Biochemist: What surface does this 65-residue minibinder cover on its target, the MFP subunit of an RND family efflux transporter from Pseudomonadota?

The target sequence, possibly a single domain, is: MAGRLTALAVGLGERFAAGATLARFDCAEQQARLDMATAERAAAQATHEAKRRMQELKQAGKVEVALAAGALEKAQAQVKLLRVQLEYCSLKAPFAGRVVKLAAKAYQSVAVAQPLLEIVSDGPLKLRVNVPARWVNWLQPGARFDVMIDETGKRYPAQVSTLNGRIDAVSQTVEIEAKMLNHAPELLPGMSGTAQFHPSLSPSPNPSS

The starting binder is: MTATVHIEADGRRFSRREALRRAREVNPQLPGFDFEAEERDGALVVDFRDTDNPDAVFLTIRFLL

Co-folded model of the target and the binder:
């Protein structure tokens, strides 16, 4: 339990750049292995220096110095490997994005089907709207409507992008896609609301800009 | 006339190959987790599950395709 996650560095809805640290892990075992390899390198370096000095005094042969140099090279490689492994004690973002799901406690394991952390790339938002199937008689791509988002309590202008041609026979609805017309940086994936449409029974010639 | 609406991410798109490559770059940062990639709803969804408890998902990455 305590040997896994030590900190989350991001919060729900928070944006992050590519390469940003998202989480840190307890790498005490890997750090201890590095400390041991560092001590072994120091011992091998001292031995190599001692043998080289003895060779200068004609008290050690070339083979003894070569063996000590090889041992030092091996110890140096091990330290380098473990340092690279310690770079992976932080979770780095694979893209610029935002957090769309986050569990309440940083080091607690999460239940089935609920990740501790879910991320998605940063970019525009899209709206999925479930409308009664009968609306396809008048609802077209490009139709404008207002959406009231529950979480913000605000209205936003939106425009239909795509009509899904499939009708859900159980609910008698069709799913459509739309986009926001204005910049709305406060909106997050997972928010919901109500779309208000005004079919053209007596068409207005003056669209909102 | 009203209808329900849900906000979804429509972020940067990735090829499937690039999405898998980036997921593999994350994998060494999560020792003790196995990753599983599945295409759903126009995205490659990558889950990192605890090796000792596969029901526990630590991280989900949604790569929009």
């Amino acid at each position: 339990m305590a040997g896994r996650l030590t900190a989350l560095a991001v919060g729900l809805g928070e944006r992050f750049a590519a390469g940003a640290t998202l989480a840190r892990f307890d790498c005490a075992e890997q750090q201890a292995r590095l400390d041991m390899a560092t001590a072994e390198r120091a011992a091998a370096q001292a031995t190599h220096e001692a043998k080289r000095r003895m060779q200068e005094l004609k008290q050690a042969g070339k083979v003894e110095v070569a063996l000590a140099a090889g041992a030092l090279e091996k110890a140096q490689a091990q330290v380098k490997l473990l340092r690279v492994q310690l770079e992976y004690c932080s979770l780095k973002a694979p893209f610029a994005g935002r957090v769309v799901k986050l569990a309440a406690k940083a080091y607690q394991s999460v239940a089935v089907a609920q990740p501790l952390l879910e991320i998605v790339s940063d970019g525009p938002l899209k709206l999925r709207v479930n409308v009664p199937a009968r609306w396809v008689n008048w609802l077209q791509p490009g139709a404008r409507f207002d959406v009231m988002i529950d979480e913000t309590g605000k209205r936003y202008p939106a425009q239909v992008s795509t009509l899904n041609g499939r009708i859900d026979a159980v609910s008698q609805t069709v799913e459509i896609e739309a986009k926001m017309l204005n910049h709305a940086p406060e909106l997050l994936p997972g928010m919901s609301g109500t779309a208000q449409f005004h079919p053209s029974l007596s068409p207005s010639p003056n669209p909102s800009s | 006339m009203t209808a329900t609406v849900h906000i979804e991410a429509d972020g940067r798109r990735f090829s499937r190959r690039e999405a898998l490559r980036r997921a593999r770059e994350v994998n060494p940062q999560l020792p003790g987790f196995d990753f599983e990639a599945e295409e759903r709803d126009g995205a490659l969804v990558v889950d990192f599950r605890d090796t000792d408890n596969p029901d526990a998902v630590f991280l989900t990455i949604r790569f929009l395709l």

Structural biologist: Mostly strands and their adjoining loops. The binder's first strand hydrogen-bonds to the target backbone around K126 to N130 and G190 to F197. Its fourth strand runs along target L116 to I119, and its helix lies near target L91 and P94. All structures and binding effects here are computed, not measured. Each step modifies the best binder so far, the reference, and only improvements carry forward.

Biochemist: Does F14M with F58Q bring stronger binding than the starting design?

Structural biologist: No, predicted binding weakens greatly. Binder M14 keeps the contact with target F95. However, binder F58 lies against target L5, F25 and L116 and makes backbone hydrogen bonds, whereas Q58 only grazes the surface. A polar amide probably suits this hydrophobic patch poorly, though the step doesn't isolate it.

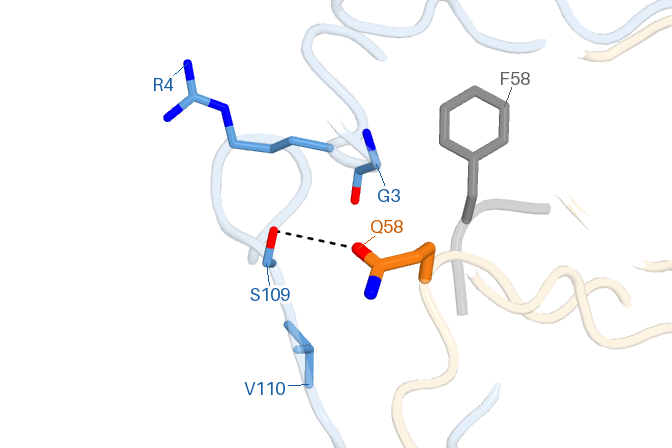
F58Q near target G3, R4, S109 and V110, with the old side chain gray, the new one orange and target residues blue. In every panel, a dashed line is a polar contact in that particular model; the discussion ignores those that don't recur across predictions.

Biochemist: Is the H6Y, E8F, P28R variant worse at binding than the reference?

Structural biologist: No, it's predicted to be better, and becomes the reference. Binder F8 gives up the glutamate's salt bridge to target R128 but packs against K126, L127, R128 and E177 there, plausibly because a ring sits well along long side chains. Binder Y6 adds contact with target S192, while R28 loosens contact with target Y88. The credit can't be divided.

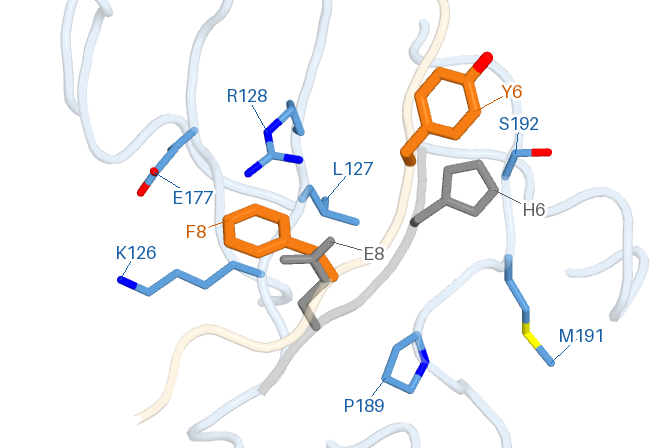
E8F and H6Y with target K126, L127, R128, E177 and S192.

Biochemist: How do A3N, I61L and R62K affect recognition of the target?

Structural biologist: Predicted recognition suffers badly. In the reference, binder A3 touches target V131 and W135, binder I61 touches target F95 and I119, and binder R62 forms a salt bridge with target E118. The variant can't be placed reliably, so there are no new contacts to explain the loss.

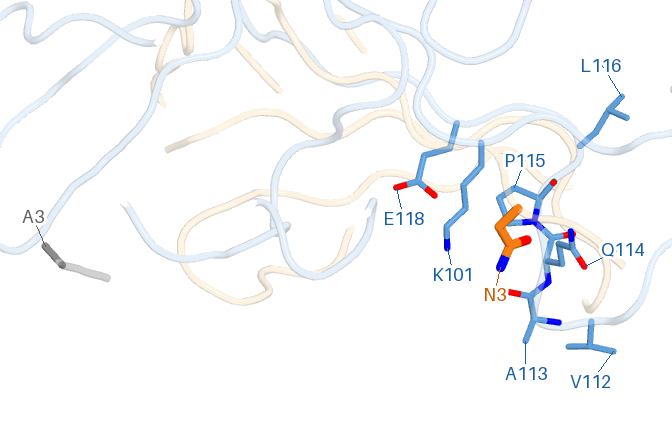
A3N, overlaid on the earlier pose, with target K101, V112 to L116 and E118.

Biochemist: With A3V and P31D, does the binder become less sticky?

Structural biologist: No, it's modelled as about equally sticky. Binder V3 additionally reaches target V129 and F197, but neighbouring M1, T2 and T4 lose contacts, perhaps offsetting that. Binder D31 merely brushes the start of the target chain.

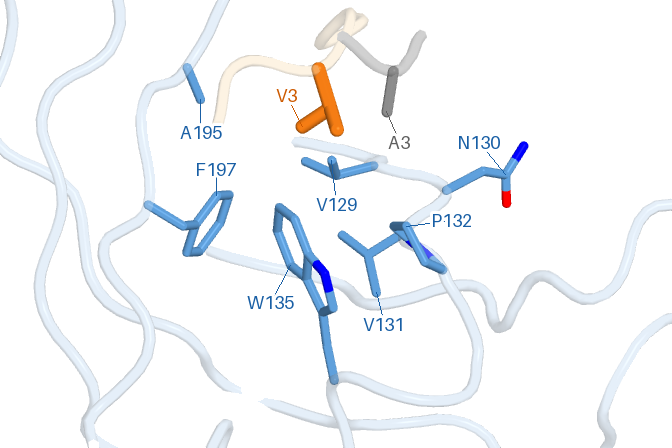
A3V among target V129, V131, W135 and F197.

Biochemist: Gain, loss or no change from F14A with F33Y?

Structural biologist: A large predicted loss. Binder F14 rests against target F95 and S121, while alanine holds neither. Binder position 33 has little contact with either side chain, so uncovering target F95 is the likelier cause.

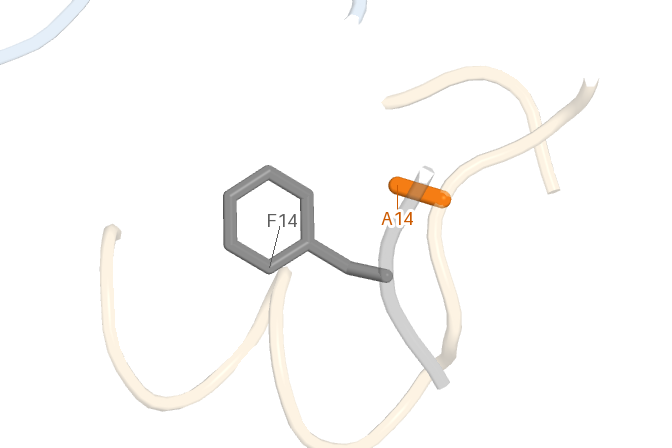
F14A, with no target residue near enough to draw.

Biochemist: How would A9Q, Q29N and F63L change engagement with the target?

Structural biologist: They sharply weaken predicted engagement. Binder Q29 contacts target L91 and K92 and hydrogen-bonds to the latter's backbone; the shorter asparagine apparently can't reach. Binder Q9 gains a hydrogen bond to target G123, but adjacent D10 loses its bond to target P124. Binder L63 still meets target F95, making the other substitutions more suspect.

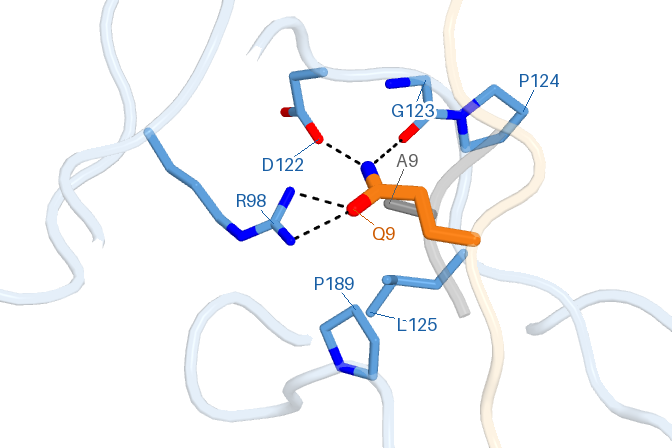
A9Q beside target G123, P124, L125 and P189.

Biochemist: Does M1P with I61Y bring stronger binding?

Structural biologist: No, computed binding is far weaker. Binder P1 retains target W135, W138 and P199, and binder Y61 adds target P94. Elsewhere, binder A3 leaves target V131, and binder T4 and Q29 lose hydrogen bonds. Rigid proline or bulky tyrosine may disturb the fit.

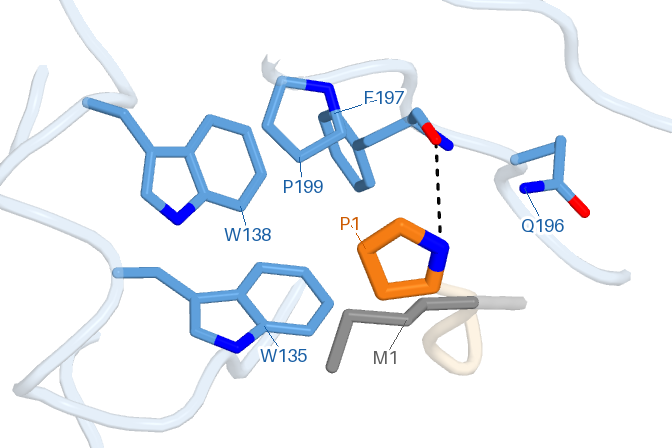
M1P with target W135, W138, Q196, F197 and P199.

Biochemist: Is the L59E, L64P variant worse at binding?

Structural biologist: Yes, much worse in the prediction. Binder E59 still touches target L117, but puts a charge against a hydrophobic side chain. Binder P64 loses target V120 and D122, along with a backbone hydrogen bond to target S121, consistent with proline lacking an amide hydrogen. Either could be responsible.

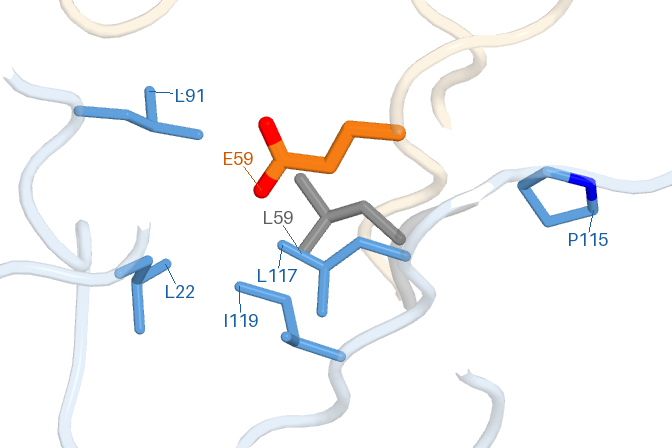
L59E amid target L22, L91, P115, L117 and I119.

Biochemist: What do D10Q and L59I do to recognition?

Structural biologist: Predicted recognition looks essentially the same. Binder I59 preserves the hydrophobic contact with target L117. Binder Q10 loses the aspartate's backbone bonds and its salt bridge to target K126, so these seem dispensable, or are offset as binder I61 and F63 reach target P94.

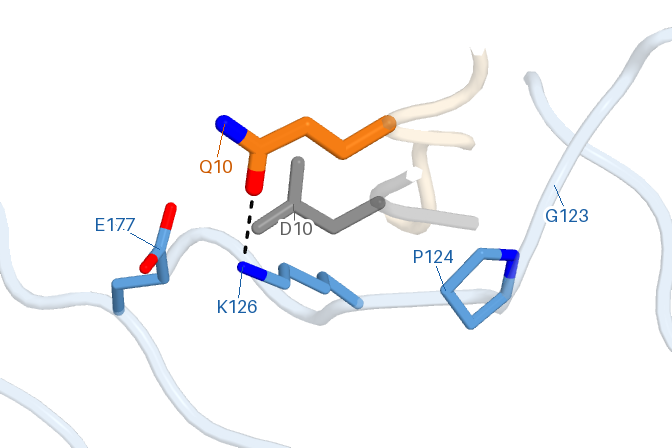
D10Q near target G123, P124, K126 and E177.

Biochemist: Do T4G and F58L make the binder less sticky?

Structural biologist: No, it's expected to be about as sticky. Binder G4 keeps the backbone bond to target N130, which needs no side chain. Binder L58 loses target F25 but retains the strand pairing and the packing against target L116, so a smaller hydrophobic residue seems sufficient.

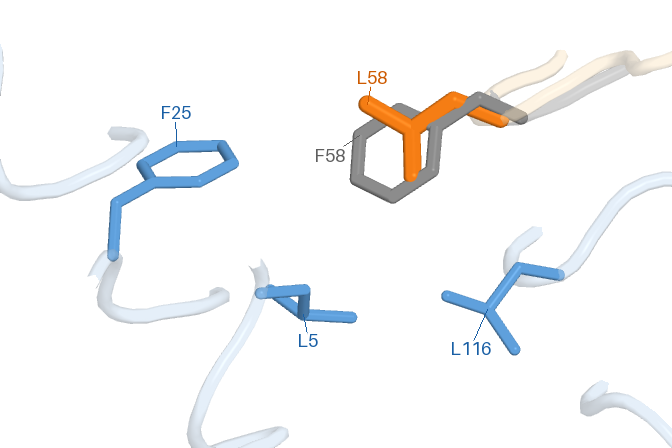
F58L with target L5, F25 and L116.

Biochemist: Gain, loss or no change from F14K, R22Q and F63L?

Structural biologist: No real change is predicted. Binder K14 lets go of target F95 and S121, as alanine does. This time, though, binder Q22 settles against target P94 and F95 while keeping its hydrogen bond, and binder L63 stays on F95. That alternative cover may explain why the binder can spare F14 here.

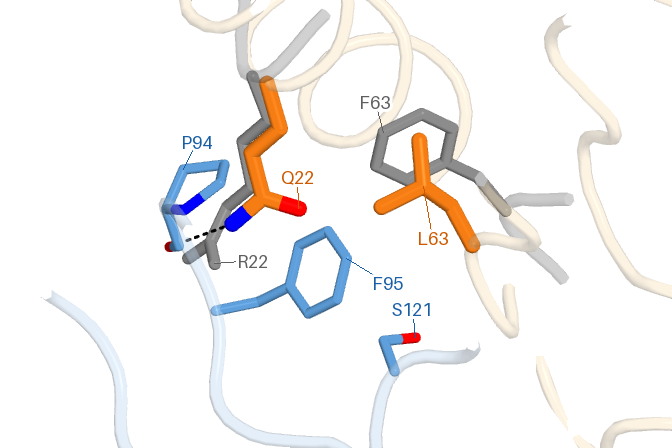
R22Q and F63L with target P94, F95 and S121.

Biochemist: How would L30M, L59N and L64I change engagement?

Structural biologist: Modelled engagement weakens greatly. Binder M30 loses target F25, polar N59 only skims target L117, and I64 packs less widely than leucine. The binder's first strand loses contacts too. Poorer hydrophobic packing is a plausible cause, with no single substitution clearly to blame.

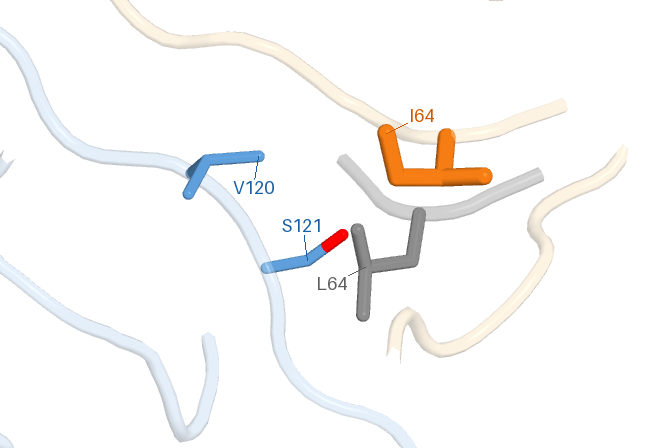
L64I beside target V120 and S121.

Biochemist: Does D41H with A43E bring stronger binding?

Structural biologist: Yes, stronger binding is predicted, and this becomes the reference. Binder H41 gains a hydrogen bond, involving backbone, with target R128, where aspartate has no lasting contact; binder position 43 stays off the target. Binder R13 gains a salt bridge to target E177 but also approaches the like-charged R128, and some contacts with target V120 and S121 disappear. The contacts only partly explain the gain.

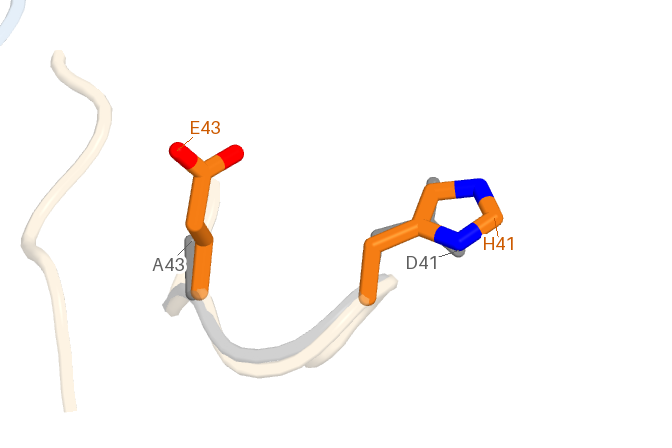
D41H and A43E, with no target residue near enough to draw.

Biochemist: Is the A56F, R62A variant worse at binding than this reference?

Structural biologist: Yes, it's predicted to be worse. Binder A62 still pairs with the target backbone but can't form the salt bridge to target E118, and the bridge from binder R13 to target E177 goes too. Binder F56 finds no stable partner. The lost charge pairs probably matter.

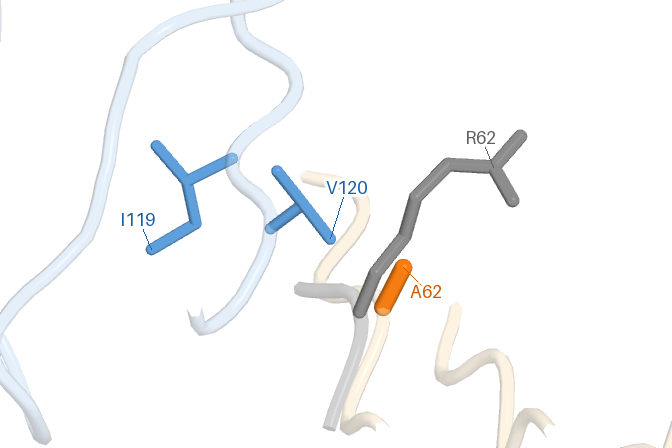
R62A beside target I119 and V120.

Biochemist: How do T2S, T4S and F58L affect recognition?

Structural biologist: Computed recognition is about the same. Binder S2 trades packing against target T194 for a hydrogen bond to target Q196, and binder S4 makes a backbone bond to target N130. Binder L58 again gives up target F25 while holding target L116.

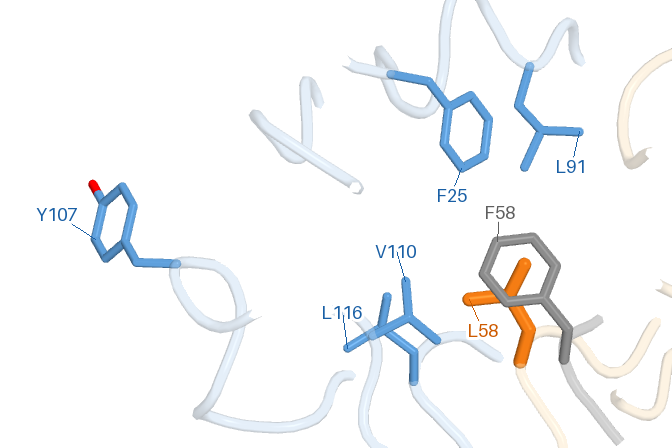
F58L among target F25, L91, Y107, V110 and L116.

Biochemist: With T2Y, F8W and A9Y, does the binder become less sticky?

Structural biologist: Yes, less sticky by prediction. The binder's new tyrosines add contacts, including hydrogen bonds from Y2 to target Q196 and from Y9 to target R98. But binder W8 loses target L127 and E177, binder R12 loses its bond to target S121, and binder R13 loses its salt bridge. The larger rings may displace useful interactions.

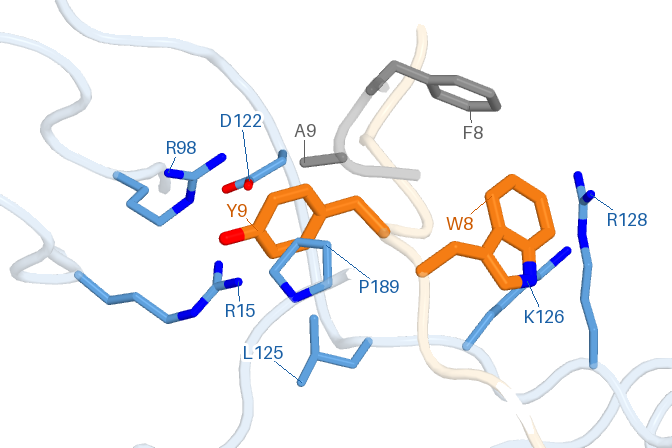
A9Y and F8W with target R15, R98, D122, L125, K126, R128 and P189.

Biochemist: Which design comes out best overall?

Structural biologist: The one carrying H6Y, E8F, P28R, D41H and A43E. It's predicted to bind better than the start, and its interface is modelled with confidence.

Its sequence is: MTATVYIFADGRRFSRREALRRAREVNRQLPGFDFEAEERHGELVVDFRDTDNPDAVFLTIRFLL

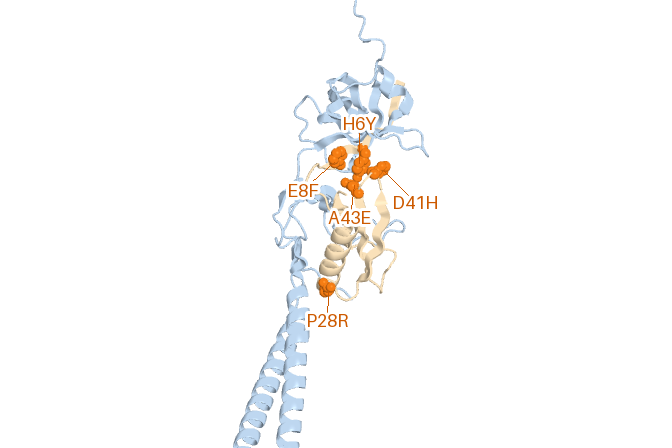
The final complex, with the target pale blue, the binder pale orange and side chains that differ from the start as orange spheres.

Biochemist: So what does this target want from a binder?

Structural biologist: The predictions favor backbone pairing through the binder's first and fourth strands, supported by hydrophobic side chains. Because substitutions come in groups, individual preferences are inferences. On the first strand, alanine or valine suits position 3, the unvaried V5 and I7 meet hydrophobic target residues, and Y6 and F8 are favored beside a small A9.

On the fourth strand, the predictions favor phenylalanine or leucine at 58, leucine or isoleucine at 59, and keeping I61 and L64, with R62 opposite target E118. Target F95 appears to need cover, from binder F14 or perhaps Q22, alongside phenylalanine or leucine at 63. Elsewhere in the binder, they favor Q29, L30 and the H41, E43 pair.

They argue against polar or charged side chains at binder positions 58 and 59, shortening 29 or 62, enlarging 9, and introducing proline into either strand. Extra contacts from a bigger side chain don't ensure better predicted binding when existing contacts give way.